# Side-chain swaps in a minibinder against uracil-DNA glycosylase

The target is uracil-DNA glycosylase: MTWKDIIENEQQKPYYGKLKEEIDKRYENSIVFPEKQNIFKAFSLTKFEDLKVVILGQDPYHGIGQAQGLSFSTPSNIKNPPSMVNILKEINDDLGKKSVCEDGDLTPWAKQGIMLLNTILTVEQGLAKSHHNLGWEIFTDNIIKYISDNKENVIFLLWGSPAISKTKLIDKNKHFILTAPHPSPLSVYRGFYGCKHFSKTNEILKKLNKEEIIW

The starting binder is: ELMTPEAVNIFYLAVKAFRTNSLSGLSGDTRRKVRANLADPKMREYIKAIIAEPGDEAEFKELDQ

Predicted starting complex, target first:
Amino acid sequence: MTWKDIIENEQQKPYYGKLKEEIDKRYENSIVFPEKQNIFKAFSLTKFEDLKVVILGQDPYHGIGQAQGLSFSTPSNIKNPPSMVNILKEINDDLGKKSVCEDGDLTPWAKQGIMLLNTILTVEQGLAKSHHNLGWEIFTDNIIKYISDNKENVIFLLWGSPAISKTKLIDKNKHFILTAPHPSPLSVYRGFYGCKHFSKTNEILKKLNKEEIIW
Amino acid sequence: ELMTPEAVNIFYLAVKAFRTNSLSGLSGDTRRKVRANLADPKMREYIKAIIAEPGDEAEFKELDQ
Repeated sequence: MTWKDIIENEQQKPYYGKLKEEIDKRYENSIVFPEKQNIFKAFSLTKFEDLKVVILGQDPYHGIGQAQGLSFSTPSNIKNPPSMVNILKEINDDLGKKSVCEDGDLTPWAKQGIMLLNTILTVEQGLAKSHHNLGWEIFTDNIIKYISDNKENVIFLLWGSPAISKTKLIDKNKHFILTAPHPSPLSVYRGFYGCKHFSKTNEILKKLNKEEIIW
Repeated sequence: ELMTPEAVNIFYLAVKAFRTNSLSGLSGDTRRKVRANLADPKMREYIKAIIAEPGDEAEFKELDQ
């Protein structure tokens, strides 16, 4: 089963017709991020067969040049957002070395089997969560559930209350769920610092005889 | 650098005050410290960057609890 097959099957459901119609209008009538060709970039960079880790984000960055279709990731020419600075600090503290993604572009992670999935896949420029309740959450909830039902031993990193609420879609007997507060400066001191999710993920992968992540 | 619990709380109140453009409900020493944070240009730029990130609304709701 490929992402193409999985997504096409999801697109056959009635709700998706309304979602597509609305998103197409929004791209025509306003400035929407990411660029339309990048909406499904997380799926193209991380094949379903290679998927071993999922990191959930909320919606895309809404600033010019930031969103590239991967949760938390920004292009290398963009100043790292505060949450990314905090993620990189925790990686350094946890692993004793700097991330391979110091410039904030998480493409190297995606190519290692980490799916960087936002729950809302588009956003209007300058208006955070502006595409909330258009149907993206239904689409991405069904994707998360499909992963849970059809794979085993996937490691879900869930940061902050909205992401943690997705545990209800994940079979805890089949998968590994690691939770922490969100890396935002507003919550990072509540336990994201010290969570050690990067070494913990590699410990799990090693026990599964899978290639560890180069973070 | 790790912040003290008081410093973290003052910072959170400064973010809330910046977002609402109001010092409403703040008094005494707390109001003075929040105002000092908002007067610092580097602190204002940091707060703007935090507010511009996706998913911050859930974290703001937790601050109000």

All structures and binding effects described here are predicted by computation, and none is an experimental measurement.

## D56N

The binder's D56, in helix 4, only grazes the target's L186. Swapping it for asparagine is predicted to improve binding greatly. N56 hydrogen-bonds to the target's S184 and settles against L186, although the binder's E59 loses contact with the target's H182. A neutral amide probably sits more comfortably than a carboxylate beside leucine, and it can donate hydrogen bonds as well as accept them. D56N is carried forward.

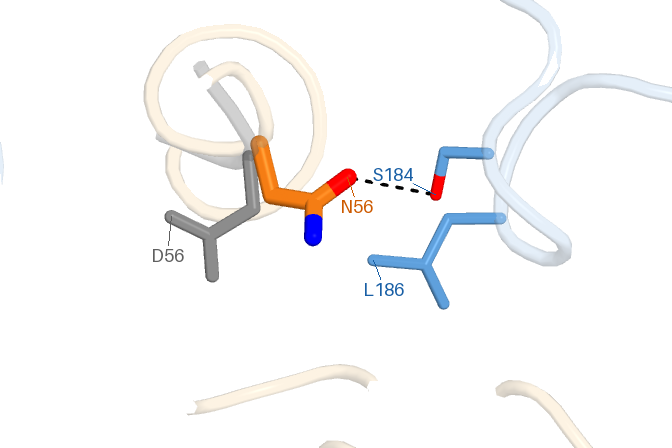
D56N beside the target's S184 and L186, with the old side chain gray, the new one orange and target residues blue. Each close-up shows one of several predicted models, with close polar atoms joined by dashes; only those that persist from model to model count as bonds in the text.

## P54F

P54, in the binder loop before helix 4, rests against the target's D59, P60 and Y61. With phenylalanine here, computed binding goes down sharply, and the swap is dropped. The variant cannot be placed reliably on the target. The ring may be too large, or the loop may need proline's rigidity.

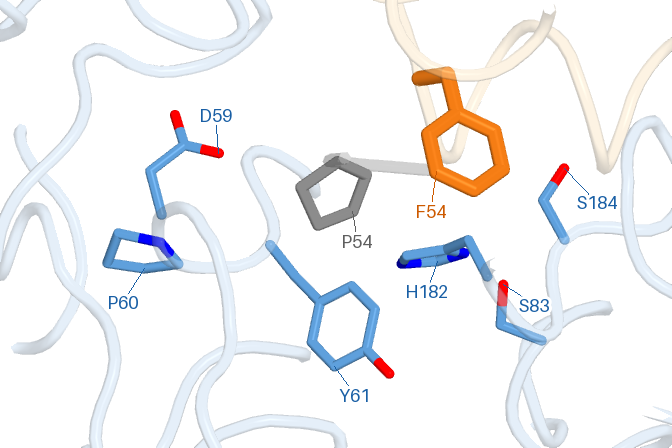
P54F with the target's D59, P60, Y61 and nearby residues.

## Y12M + E53F + E57Q

In the binder, Y12 touches the target's L186 and hydrogen-bonds to its backbone, while E57 lies against the target's K129. The binder's E53 fits against the target's P81, P82 and S83, hydrogen-bonding to the serine's backbone and side chain. Replacing all three is predicted to be very damaging, and none is kept. No trustworthy pose emerges. Losing the polar groups is a plausible cause, but this variant cannot separate the swaps.

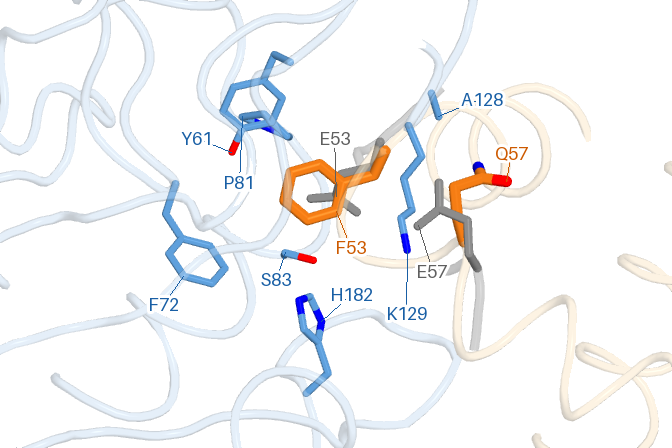
E53F and E57Q, laid onto the earlier design's pose, near the target's P81, S83 and K129.

## E53L

Here the binder's E53 changes alone, trading the carboxylate that bonds to the target's S83 for a hydrocarbon. The calculation strongly disfavors this, so glutamate stays. The binder's position is again uncertain. Leucine could cover the neighboring prolines but has no side-chain hydrogen-bond acceptor, which suggests that the bonds to S83 help anchor the loop.

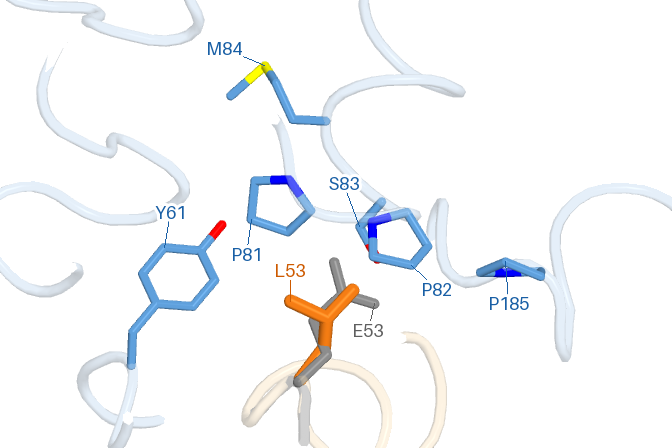
E53L, laid onto the earlier design's pose, with the target's P81, P82 and S83.

## V8L

V8, in the binder's helix 1, leans on the target's Y189. Leucine is predicted to be advantageous, and it joins N56 in the best design so far. L8 meets the same tyrosine, while the binder's M3 loses its contact there. The longer side chain may cover the aromatic ring better.

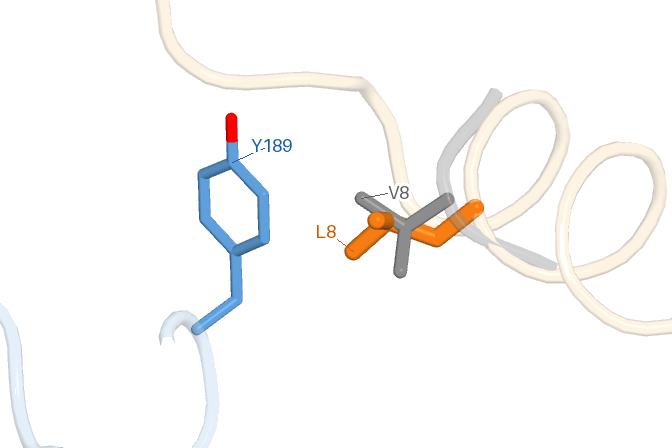
V8L next to the target's Y189.

## L8W

The binder's L8, in contact with the target's Y189, now becomes tryptophan. Computed binding is essentially unchanged, and leucine stays. W8 hydrogen-bonds to the backbone of the target's P185 and touches L186, Y189 and R190, and the binder's L2 and M3 gain contacts too. However, the binder's N56 and E59 lose touch with the target's L186 and S187, respectively, so gains and losses may cancel.

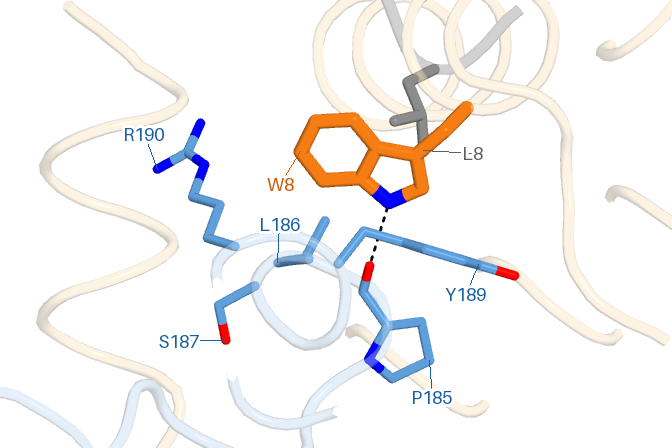
L8W among the target's P185, L186, S187, Y189 and R190.

## E57K

This swap reverses the charge of the binder's E57, which lies in helix 4 against the target's K129. The predicted effect is strongly negative, and E57 is retained. K57 hardly reaches K129, and the binder's E59 loses contact with the target's S187. The likely cause is that an acid beside a lysine has given way to a repulsive pair of lysines.

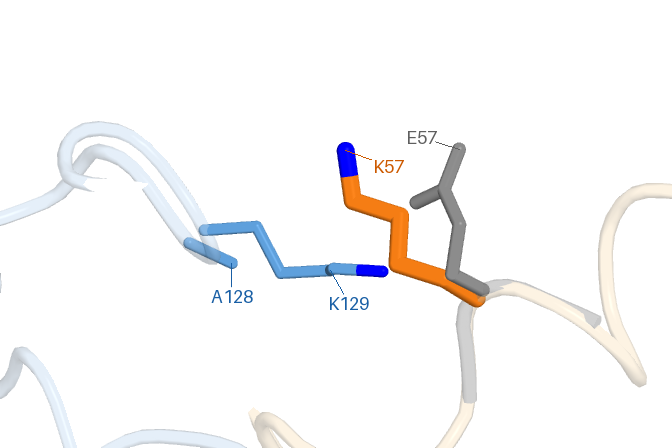
E57K beside the target's A128 and K129.

## P54M + G55S + E59Y

In the best design so far, P54 touches the target's Y61, G55 brushes its Q58 and H182, and E59 meets its L186 and S187. The triple swap is predicted to impair binding severely and is discarded. M54 now touches L186, and S55 and Y59 both hydrogen-bond to Q58, but the binder's N56 loses its hold on the target's S184 and L186. The loop seems to rearrange at the cost of better interactions, though no single swap can be blamed.

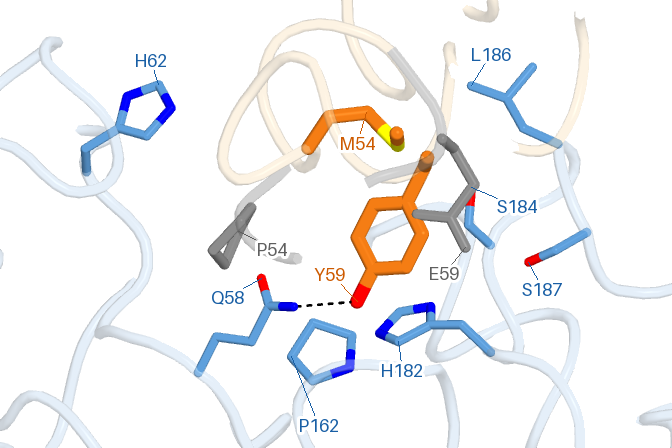
P54M and E59Y with target residues including Q58, H182, S184 and L186.

## L63D

L63, in the binder's helix 4, makes no lasting contact with the target. Aspartate sends computed binding far down, so leucine remains. D63 has no steady target partner either, and the contacts do not explain the result. Leucine may support the binder's own fold, which a charged residue with low helix propensity could disturb.

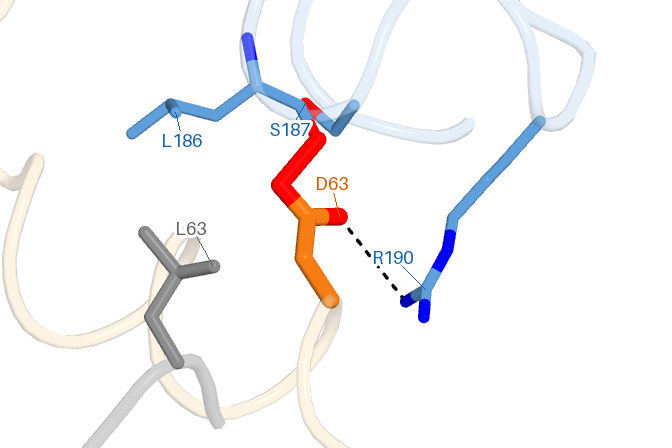
L63D, with the old binder laid onto the new pose, near the target's L186, S187 and R190.

## E1D + L2E + F60N

The binder's E1 has no stable partner, L2 touches the target's Y189, and the binder's F60 lies against the target's L186. Together these swaps are predicted to be damaging and are left behind. Neither D1 nor E2 engages the target, N60 only skims L186, and the binder's N56 loses that contact. Removing hydrophobic cover from Y189 and L186 probably matters, although each swap's share is unknown.

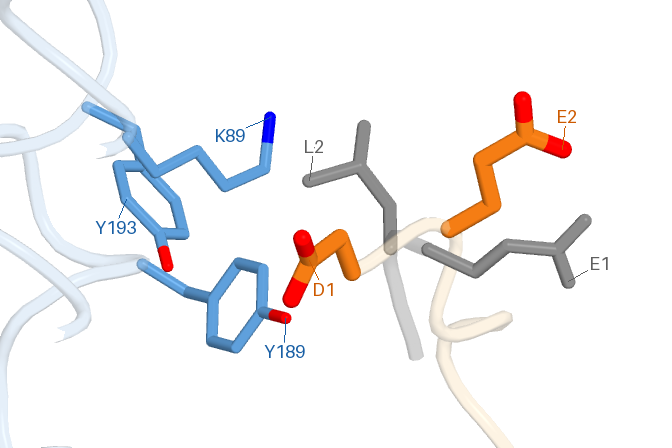
L2E and E1D with the target's K89, Y189 and Y193.

## L8W + Y12R + I50V

The binder's L8 and Y12 touch the target's Y189 and L186, respectively, and its I50, in helix 3, sits against the target's P82, P185 and L186. The calculation favors this combination, and all three swaps are carried forward.

W8 hydrogen-bonds to the backbone of P185 and spreads over the target's L186, S187, Y189 and R190. R12 lies along L186 and bonds to its backbone, despite the nearby positive charge of R190. V50 keeps isoleucine's partners, and the binder's L2 and M3 gain contacts. Since L8W alone is neutral, the benefit presumably needs at least one of the other swaps, perhaps acting together with tryptophan.

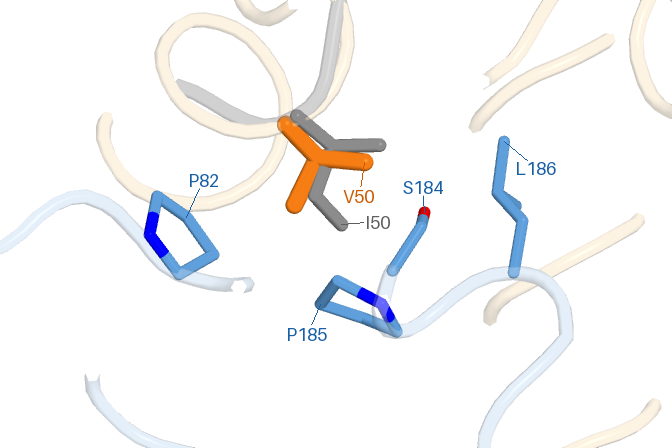
I50V with the target's P82, S184, P185 and L186.

## G55N

G55, in the binder's loop, makes only glancing contact with the target's Q58 and H182. Asparagine is predicted to impair binding and is not adopted. N55 hydrogen-bonds to H182 and the backbone of Q58, while the binder's F11 loses contact with the target's L186. Glycine may permit a backbone turn that a side chain strains, at a cost the new bonds do not repay.

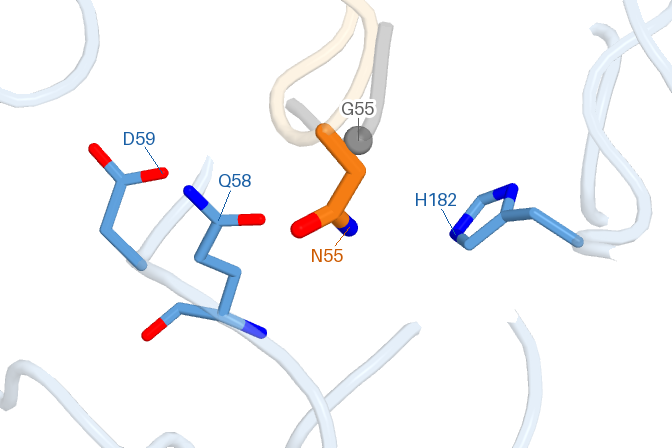
G55N beside the target's Q58, D59 and H182.

## P54A

The binder's P54, now against the target's D59 and Y61, is trimmed to alanine. Computed binding falls steeply, and proline is kept. A54 leaves those partners and just brushes the target's L186. Contacts shift elsewhere too, with the binder's R12 losing its bond to the L186 backbone. Since small and large replacements both fare badly, proline's shape and backbone constraint probably matter more than size alone.

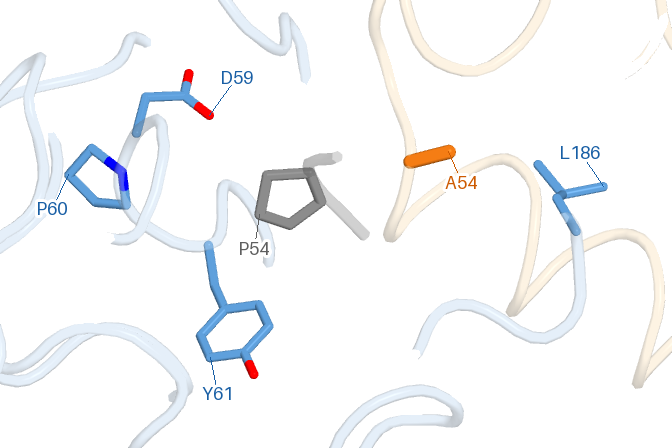
P54A with the target's D59, P60, Y61 and L186.

## Y46V

Y46, in the binder's helix 3, lies over the target's P82 and P185. Valine is predicted to be tolerated, with no clear gain, so tyrosine stays. V46 makes no persistent target contact, and the binder's F11 slips off the target's L186. The tyrosine's contacts appear dispensable, perhaps because the binder's V50 covers the same prolines.

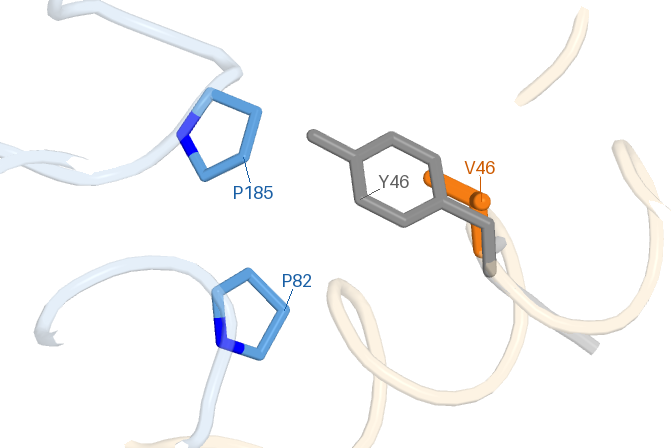
Y46V near the target's P82 and P185.

## E53W

Tryptophan replaces the binder's E53, which still touches the target's P81 and P82 and hydrogen-bonds to S83. The predicted effect is heavily negative, and the swap is rejected. The calculation finds no convincing arrangement of the complex. As with leucine and phenylalanine, a hydrophobic side chain seems unable to stand in for the carboxylate.

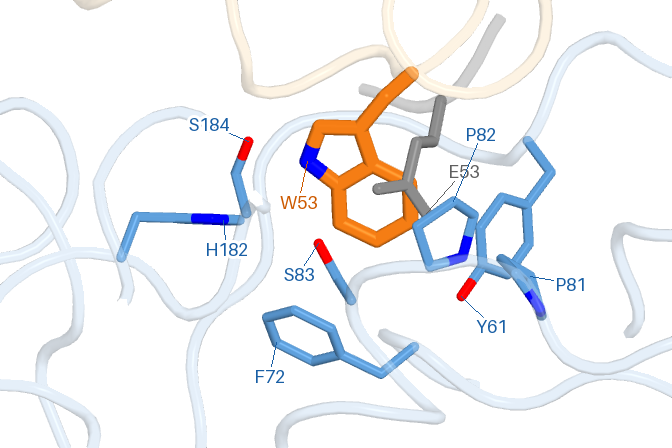
E53W with target residues including Y61, P81, P82 and S83.

## E62D

E62, in the binder's helix 4, forms a salt bridge with the target's R190. Shortening it to aspartate leaves computed binding about where it was, and E62 is retained. D62 makes the same bridge, probably because the flexible arginine can adjust to either length.

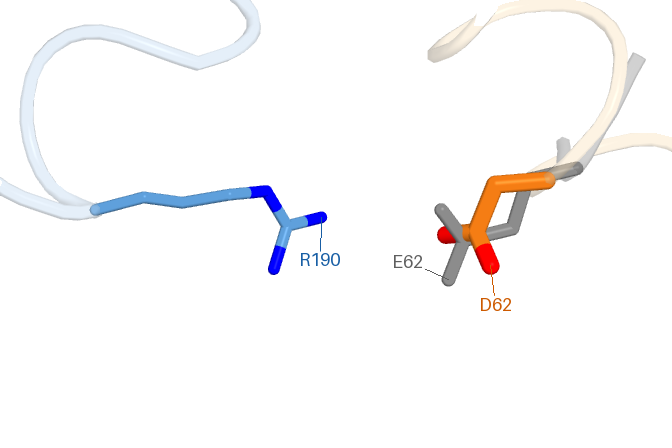
E62D and the target's R190.

## The best design overall

The best design carries V8W + Y12R + I50V + D56N. It is predicted to bind far better than the starting binder, and its interface is modelled with confidence.

Its sequence is: ELMTPEAWNIFRLAVKAFRTNSLSGLSGDTRRKVRANLADPKMREYIKAVIAEPGNEAEFKELDQ

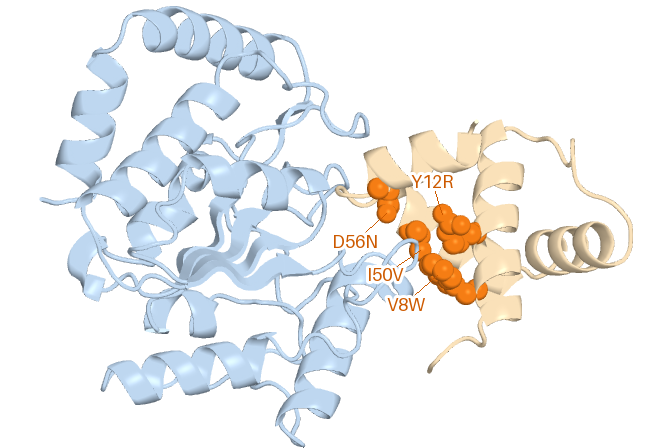
The whole final complex, with the target pale blue, the binder pale orange and side chains that differ from the start as orange spheres.

## What this target wants from a binder

The predictions favor hydrophobic cover for the target's P82, P185, L186 and Y189, supplied here by binder residues including L2, W8, F11, V15, V50 and F60. At binder position 8, leucine and tryptophan do about equally well, and leucine beats valine. W8 does best in company with R12 and V50, with W8 and R12 each bonding to the target's backbone.

The clearest preferences lie along binder positions 53 to 57. The calculation favors glutamate at 53 to bond with the target's S83, proline at 54 against its Y61, glycine at 55, a neutral amide at 56 beside its S184 and L186, and an acid over lysine at 57 near its K129. Binder positions 46 and 62 look more forgiving, accepting valine and a shorter acid, respectively.

The predictions argue against hydrophobic residues at 53, replacing P54 or G55, aspartate at 63, and probably making L2 and F60 polar together. Extra hydrogen bonds do not by themselves raise computed binding, especially when existing contacts are lost in making them.